Q: The target is a dienelactone hydrolase domain-containing protein from Orbiliaceae: MDLINFEDVTGPATSKSVIVFIYGAYGYSGQILFAADTLSELSGTLVIVPDILGEAAIPPKYQSLDEVTEEEKNRLLTKFMDKINNFHDFPGQILEGMERWRTSWPLIEKWGIFGLCFGGKVAALMSRNGTPYVVSGQAHPSFIANEDPELISIPHICLASKDEDPENITQYKMMLDERGYVNTYPDSIHGWMGTKADLEDSEKNLSFNRGYHEVSDFFRRYL

The starting binder is a nanobody: QWQLVESGGGLVQAGGSLRLSCTASGFTVSEILMGWYRQTAGNEREWVAFIDSEGDPLYADSVKGRFTISRDNAKNTVYLQMNSLKPEDTAVYYCAASKGSKLVDLINPNLYWGQGTPVTVSS

Backbone model:
């Protein structure tokens, strides 16, 4: 089992609660680091962003023009896809990380987990019966399995873009019922709360901030 | 409505070969990402191979060199040629389609599934 050996941390070191924030495919992009700061400021809690992909994270320039050969793009993509083939390995890695984080931040009493894209799948897997987490959530989730909403055993928020399969999002709403909050942003694309955020565009900045306000409001009910 | 129908699964001895086929209707396979996932009991589906609209393939490390994805645009069909099969290749194999057209779109897929075809590799 690979171990998490690095994390980015923001927020008050004396916090009695924490949100474990699972990034998307591009790892520690500037947008992800800004999102973590935003979530910490709005919620008033410590936010830990574990380096769950390590070298399998795709560099953000992969989305932009052009300095990456087709061969290198395929190499990076294969590495990412092979890493996430083993989705069931991630819960153990996070639990191992939690033991270290409990030692580093011994005042933490309540744990939340939130994930973007593939990190949303990780958050869903961490939300099953027996979980140490009291609240979870996801935005623009990827790799949704039919059983995912059925197996979530804690309060859960799911924010969808226009790009996720509506049947999967409807299933989340139905299965979570009173324990959940499910909302679709019909004018937002996959990635709008992560690496594809565009904070200089007024409408996209508004949707980004609305998303983190909704997540923060939901998590604060339980943390 | 998009439909995907897999065929070609079966029982084979270790070291043997099978060819899986996936015939699509409701859309054109050459315009989107097409590929294969597989699933063992009690586990999530895992990716195996994809082919994009330009014909460029991508393979999981566990199958690279042994499996080949291809397509026949005239038949609107995608193939998975599986050689040098191992007992750990035993799974239900699912044809998958995603509305993206390039391999990079696999980072955030919107997947549609076939019914699956079982493959058993005996030791």
């Amino acid at each position: 089992m690979d171990l998490i050996n690095f994390e980015d941390v923001t927020g008050p070191a004396t916090s009695k609660s924490v949100i474990v924030f699972i990034y998307g495919a591009y790892g520690y992009s500037g947008q992800i680091l800004f999102a973590a700061d935003t979530l910490s400021e709005l919620s008033g809690t410590l936010v830990i962003v574990p380096d769950i992909l390590g070298e399998a994270a795709i560099p953000p320039k992969y989305q932009s023009l052009d300095e990456v050969t087709e061969e290198e793009k395929n190499r990076l993509l294969t590495k990412f896809m092979d890493k996430i083939n083993n989705f069931h390995d991630f819960p153990g890695q996070i639990l191992e990380g939690m033991e270290r984080w409990r030692t580093s931040w011994p005042l933490i009493e309540k744990w939340g987990i939130f994930g973007l894209c593939f990190g949303g799948k990780v958050a869903a897997l961490m939300s099953r019966n027996g979980t140490p987490y009291v609240v979870s959530g996801q935005a623009h989730p990827s790799f949704i399995a039919n059983e995912d909403p059925e197996l979530i055993s804690i309060p859960h928020i799911c924010l969808a873009s226009k790009d996720e399969d509506p049947e999967n999002i409807t299933q989340y709403k139905m299965m979570l019922d009173e324990r959940g909050y499910v909302n679709t942003y019909p004018d937002s694309i996959h990635g709008w709360m992560g690496t594809k955020a565009d904070l200089e565009d007024s409408e996209k900045n508004l949707s980004f901030n609305r998303g983190y306000h909704e997540v923060s409001d939901f998590f604060r009910r339980y943390l | 409505q998009w439909q995907l129908v897999e065929s070609g699964g079966g029982l084979v001895q270790a070291g043997g070969s099978l060819r899986l086929s996936c015939t699509a209707s409701g859309f054109t396979v050459s315009e989107i990402l097409m590929g294969w996932y597989r699933q063992t009991a009690g586990n999530e589906r895992e990716w195996v191979a994809f082919i994009d609209s330009e014909g460029d393939p991508l393979y999981a490390d566990s199958v690279k060199g042994r499996f080949t994805i291809s397509r026949d645009n005239a038949k609107n069909t995608v193939y998975l040629q599986m050689n040098s099969l191992k007992p750990e290749d035993t799974a239900v194999y699912y044809c998958a389609a995603s509305k993206g057209s390039k391999l990079v779109d696999l980072i955030n897929p919107n997947l549609y599934w076939g019914q699956g075809t079982p493959v058993t590799v005996s030791s």

Where do they meet?

A: All structures and outcomes here are computed predictions, plausible but untested. With each chain numbered sequentially, the binder's framework Trp47 and CDR2 Leu58 lie along a target helix, from Asn74 to Asn85. In CDR3, Ile107 contacts target Ile58 and Leu77, Asn108 meets target His190, and Pro109 rests on target Phe143. This design is our first reference.

Q: True or false: Leu58→Thr with Asn108→Ser strengthens binding.

A: False; predicted binding gets weaker. The shorter Thr58 trades target Asn74 and Leu77 for Thr78, and Ser108 lets go of target His190. Binder Trp47 also loses its hydrogen bond to target Asp82.

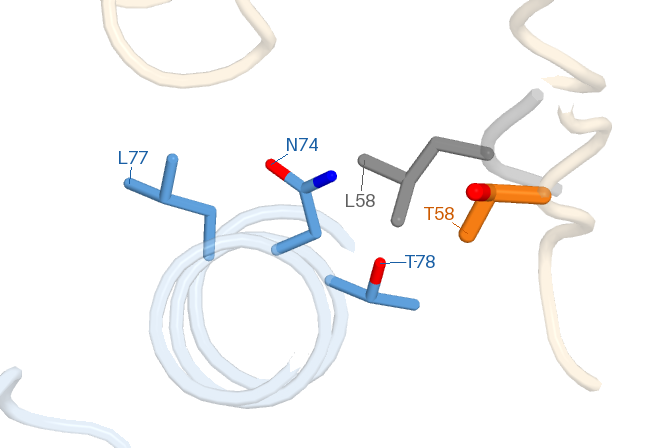
Leu58→Thr near target Asn74, Leu77 and Thr78, with the old side chain gray, the new one orange and target residues blue. Throughout, dashed lines are the polar contacts of just the one model drawn; the description keeps to bonds found in a majority of the models.

Q: Should Pro57→Thr with Asn108→Gly bind worse than the reference?

A: No, it is predicted to bind about the same, so the reference stays. Thr57 gains a backbone hydrogen bond to target Asn74, while Gly108 only grazes target His190. Gain and loss may cancel.

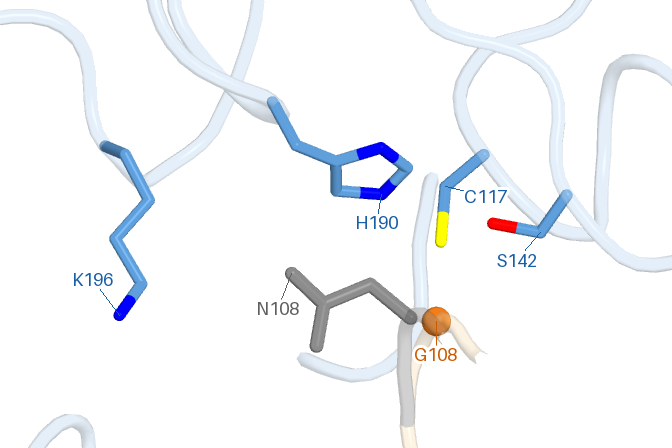
Asn108→Gly near target Cys117, Ser142 and His190.

Q: With Lys102→Arg and Ile107→Pro, does the binder become less sticky?

A: Yes, less sticky in the model. Pro107 keeps target Leu77 but loses target Ile58, and Arg102 brings its positive charge near target Lys73, which may repel it.

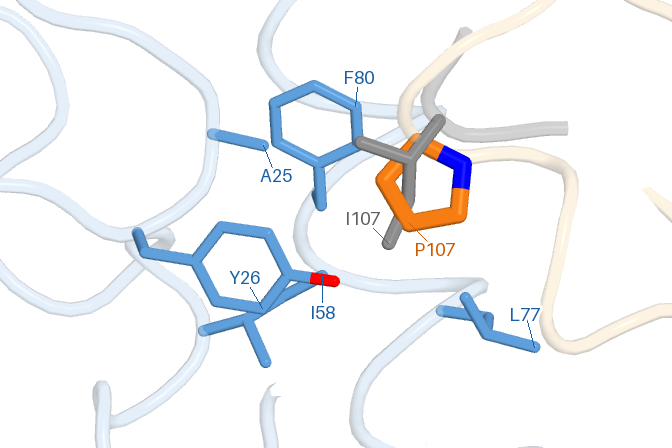
Ile107→Pro near target Ile58 and Leu77.

Q: Would Leu103→Gln with Ile107→Val make a stronger or weaker binder?

A: Weaker, by prediction. Gln103 makes only faint contact, while Val107 relocates to target Tyr26, Cys117, His190 and Lys196. Binder Trp47 loses its hydrogen bond to target Asp82 and its packing against Asn85, perhaps outweighing the new contacts.

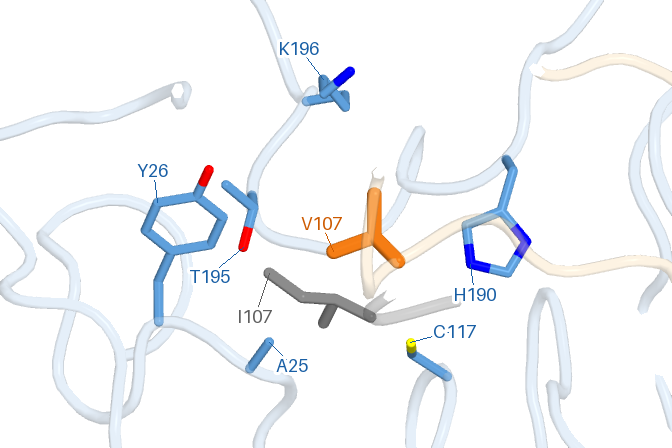
Ile107→Val near target Tyr26, Cys117 and His190, with the old binder laid onto the new pose.

Q: True or false: Tyr59→Ala with Ile107→Ala improves binding.

A: False; modelled binding weakens. Position 59 skims target Thr78 either way. Ala107 seems too small to replace isoleucine against target Ile58 and Leu77, and binder Leu106 comes away from target Met81.

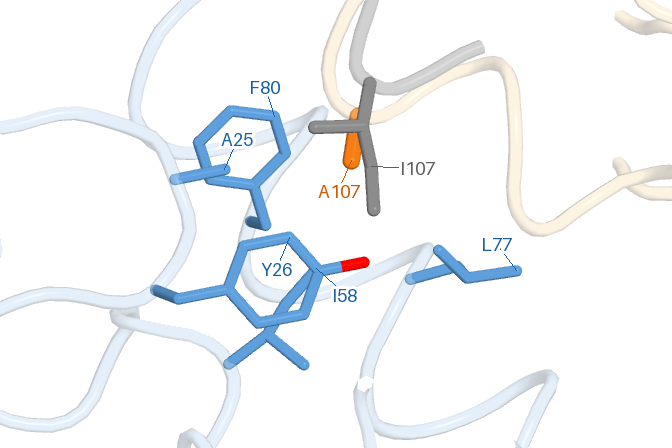
Ile107→Ala near target Ile58, Leu77 and Phe80.

Q: Should the design with Val104→Tyr and Asn108→Ile bind worse?

A: Yes, it is expected to be worse than the reference. Yet Tyr104 reaches target Leu65 and hydrogen-bonds to target Tyr26 and the Gln63 backbone, while Ile108 retains target His190. These contacts don't explain the decline.

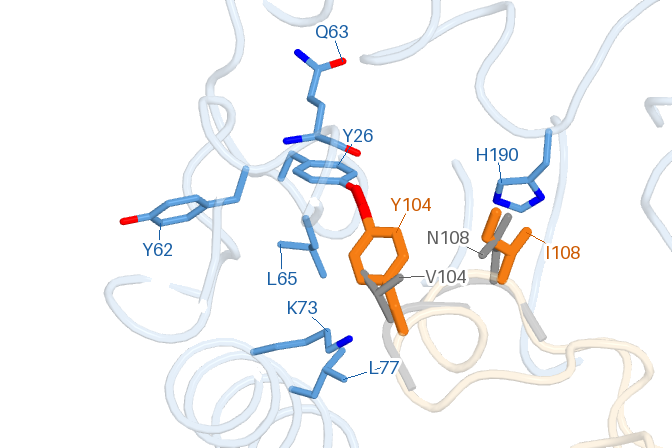
Val104→Tyr and Asn108→Ile near target Tyr26, Gln63, Leu65 and His190.

Q: Do Asn108→Gly and Pro109→Ala make the binder less sticky?

A: No, it is predicted to become stickier, and this design is the new reference. Gly108 loosens its contact with target His190, but Ala109 stays against target Phe143 and adds a backbone-to-backbone hydrogen bond with it. Unlike proline, alanine has a backbone NH to donate, a plausible reason for the gain.

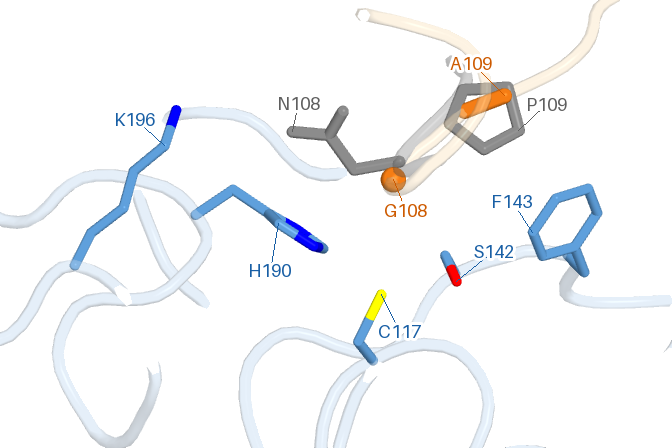
Asn108→Gly and Pro109→Ala near target Ser142, Phe143 and His190.

Q: Is the binder stronger or weaker with Phe50→Leu and Val104→Asp?

A: Far weaker, in the prediction. Position 50 brushes target Met81 before and after, while position 104 moves from target Lys73 to Leu65. A charge against leucine may be costly, though the contacts hardly explain so large a drop.

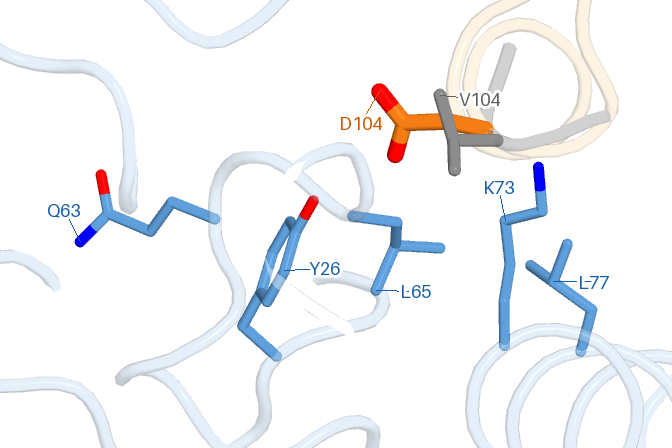
Val104→Asp near target Leu65 and Lys73.

Q: True or false: Leu58→Asn with Leu111→Ile strengthens binding.

A: False; computed binding gets weaker. Polar Asn58 gives up leucine's packing against target Asn74 and Leu77, and Ile111, branching closer to the backbone, loses target Phe143. The bond from binder Trp47 to target Asp82 goes too.

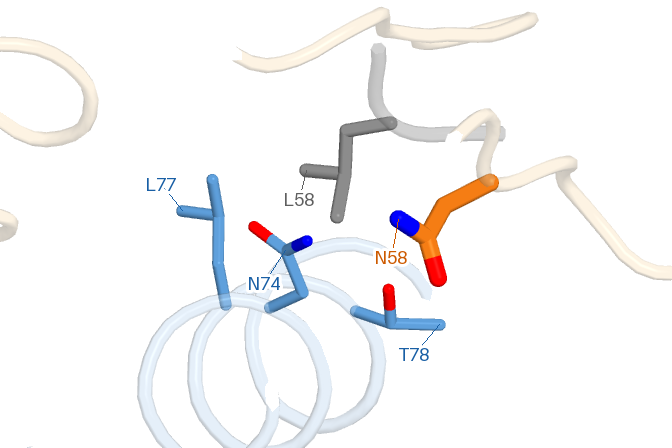
Leu58→Asn near target Asn74, Leu77 and Thr78.

Q: Should Leu58→Ser with Leu103→Phe bind worse than the reference?

A: Yes, far worse, the model suggests. Phe103 settles against target Leu77, but little Ser58 scarcely reaches the helix, and binder Trp47 loses contacts with target Asp82 and Asn85. The added ring apparently cannot compensate.

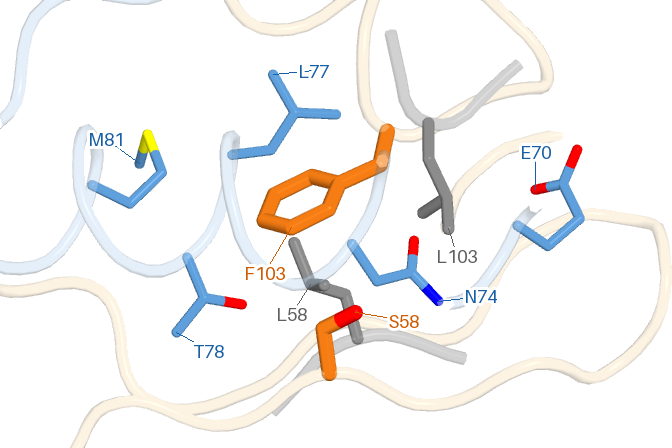
Leu103→Phe and Leu58→Ser near target Asn74, Leu77 and Thr78.

Q: With Leu103→Phe and Ile107→Val, is the binder less sticky?

A: Yes, much less sticky by prediction. Here Phe103 only skims target Asn74 and Leu77, as leucine does. Val107 exchanges target Leu77 for Phe80, keeping Ala25, Tyr26 and Ile58. Such modest changes leave the size of the loss unexplained.

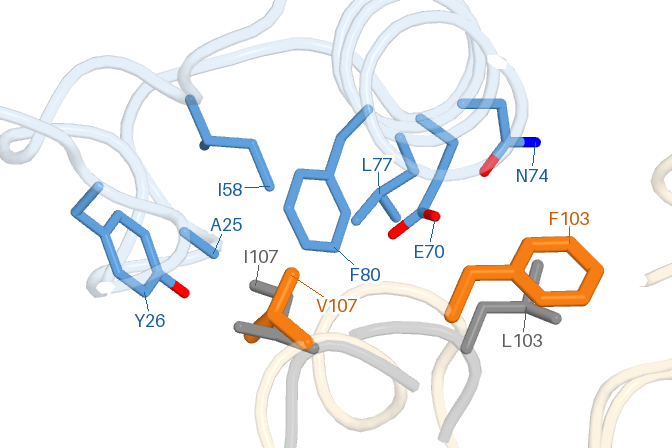
Ile107→Val and Leu103→Phe near target Ile58, Asn74, Leu77 and Phe80.

Q: Would you call the design with Asp56→Ile and Tyr59→Gln stronger or weaker?

A: Neither; predicted binding is comparable, and the reference stays. Ile56 removes a negative charge near target Glu70 but makes little contact, and position 59 remains marginal at target Thr78. That repulsion may matter little.

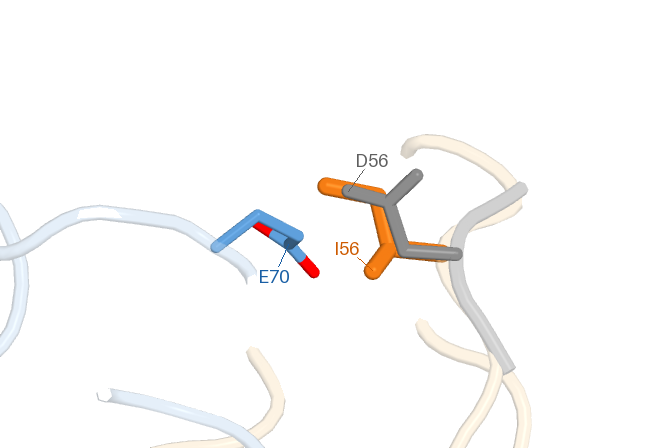
Asp56→Ile near target Glu70.

Q: True or false: Leu58→Asp with Leu111→Glu tightens binding.

A: False; binding is expected to weaken. The binder shifts, with Asp58 contacting target Asn74 and Thr78 but no longer Leu77, and Glu111 leaving target Phe143. Carboxylates probably suit these hydrophobic partners poorly. Binder Trp47 again loses its bond to target Asp82.

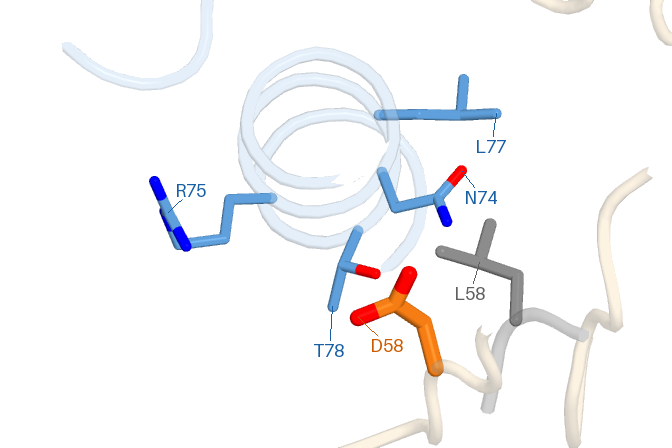
Leu58→Asp near target Asn74, Leu77 and Thr78.

Q: Should Ile107→Val with Gly108→Ser bind worse?

A: No, it is predicted to bind better, and becomes the reference. Val107 keeps target Ala25 and Tyr26, swapping Ile58 and Leu77 for Phe80. Where glycine makes only glancing contact, Ser108 rests against target His190 and forms a backbone hydrogen bond to target Ser142. Binder Asn110 also bonds to the target Pro141 backbone. Val107 and Ser108 each appear in earlier, poorer designs, so their value seems to depend on their neighbours.

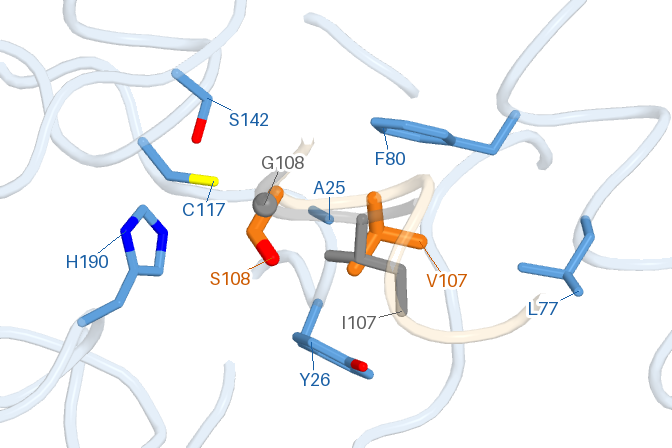
Ile107→Val and Gly108→Ser near target Ala25, Phe80, Ser142 and His190.

Q: Do Phe50→Arg and Tyr59→Arg leave the binder less sticky?

A: Yes, far less sticky as modelled. Arg50 loses even the light touch on target Met81, and Arg59 stays peripheral. CDR3 also loses contacts with target Pro141, Ser142 and Phe143, suggesting that the disturbance spreads beyond CDR2.

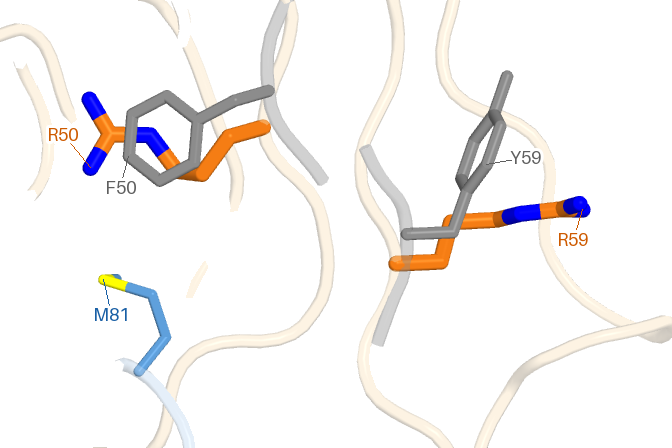
Tyr59→Arg and Phe50→Arg with target Met81.

Q: Would Phe50→Leu with Ala109→Leu give a stronger or weaker binder?

A: Far weaker, by prediction. Both positions keep their contacts, 50 faintly with target Met81 and 109 with target Phe143, so the cause is unclear. Some packing is gained elsewhere, but binder Ser108 loses its bond to target Ser142, and binder Glu46 leaves target Asn85.

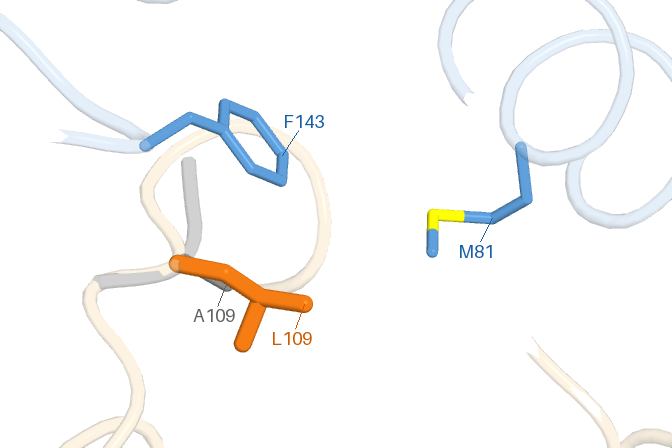
Ala109→Leu with target Met81 and Phe143.

Q: True or false: Val104→Ser with Leu111→Phe strengthens binding.

A: True, predicted binding improves, and both are kept. Ser104 contacts target Leu65, where valine has only passing contacts. Phe111 lies against target Phe143, which leucine merely grazes in the reference, so pairing aromatic rings may help. Binder Lys102 gains a salt bridge to target Asp66, and binder Phe50 and Leu106 close onto target Met81. Neither substitution can take sole credit.

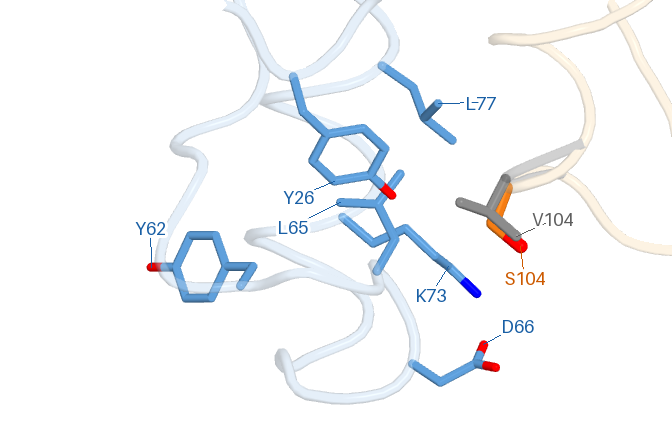
Val104→Ser near target Leu65 and Asp66.

Q: Which design comes out best overall?

A: The one carrying Val104→Ser, Ile107→Val, Asn108→Ser, Pro109→Ala and Leu111→Phe: QWQLVESGGGLVQAGGSLRLSCTASGFTVSEILMGWYRQTAGNEREWVAFIDSEGDPLYADSVKGRFTISRDNAKNTVYLQMNSLKPEDTAVYYCAASKGSKLSDLVSANFYWGQGTPVTVSS

It is predicted to bind far better than the start, with a confidently modelled interface.

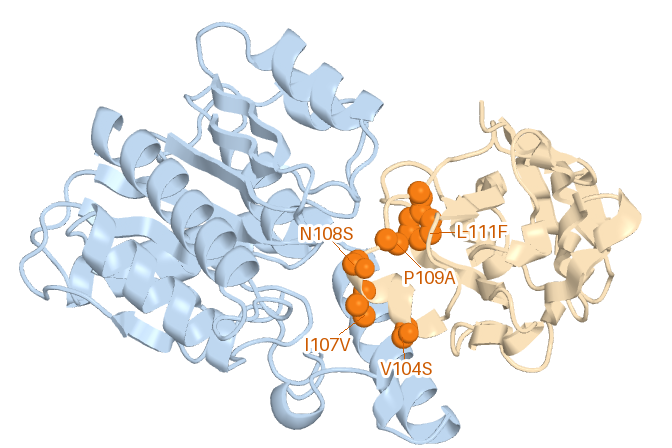
The final complex, with the target pale blue, the binder pale orange and side chains that differ from the start as orange spheres.

Q: What does this target want from a binder?

A: Along the target helix, the predictions favor keeping Trp47 against target Met81 and Asp82, Leu58 against target Asn74, and Phe50 beside target Met81. Every design with a polar or charged residue at 58 fares worse, and every one replacing Phe50 far worse, though always alongside a second substitution.

In CDR3, they favor a small Ser104 by target Leu65, a branched hydrophobic residue at 107, and an aromatic Phe111 against target Phe143. Ser108, Ala109 and Asn110 supply hydrogen bonds along target Pro141 to Ile144. They discourage proline or alanine at 107, tyrosine or aspartate at 104 and glutamate at 111, and favor valine at 107 only in the company of Ser108 and Ala109.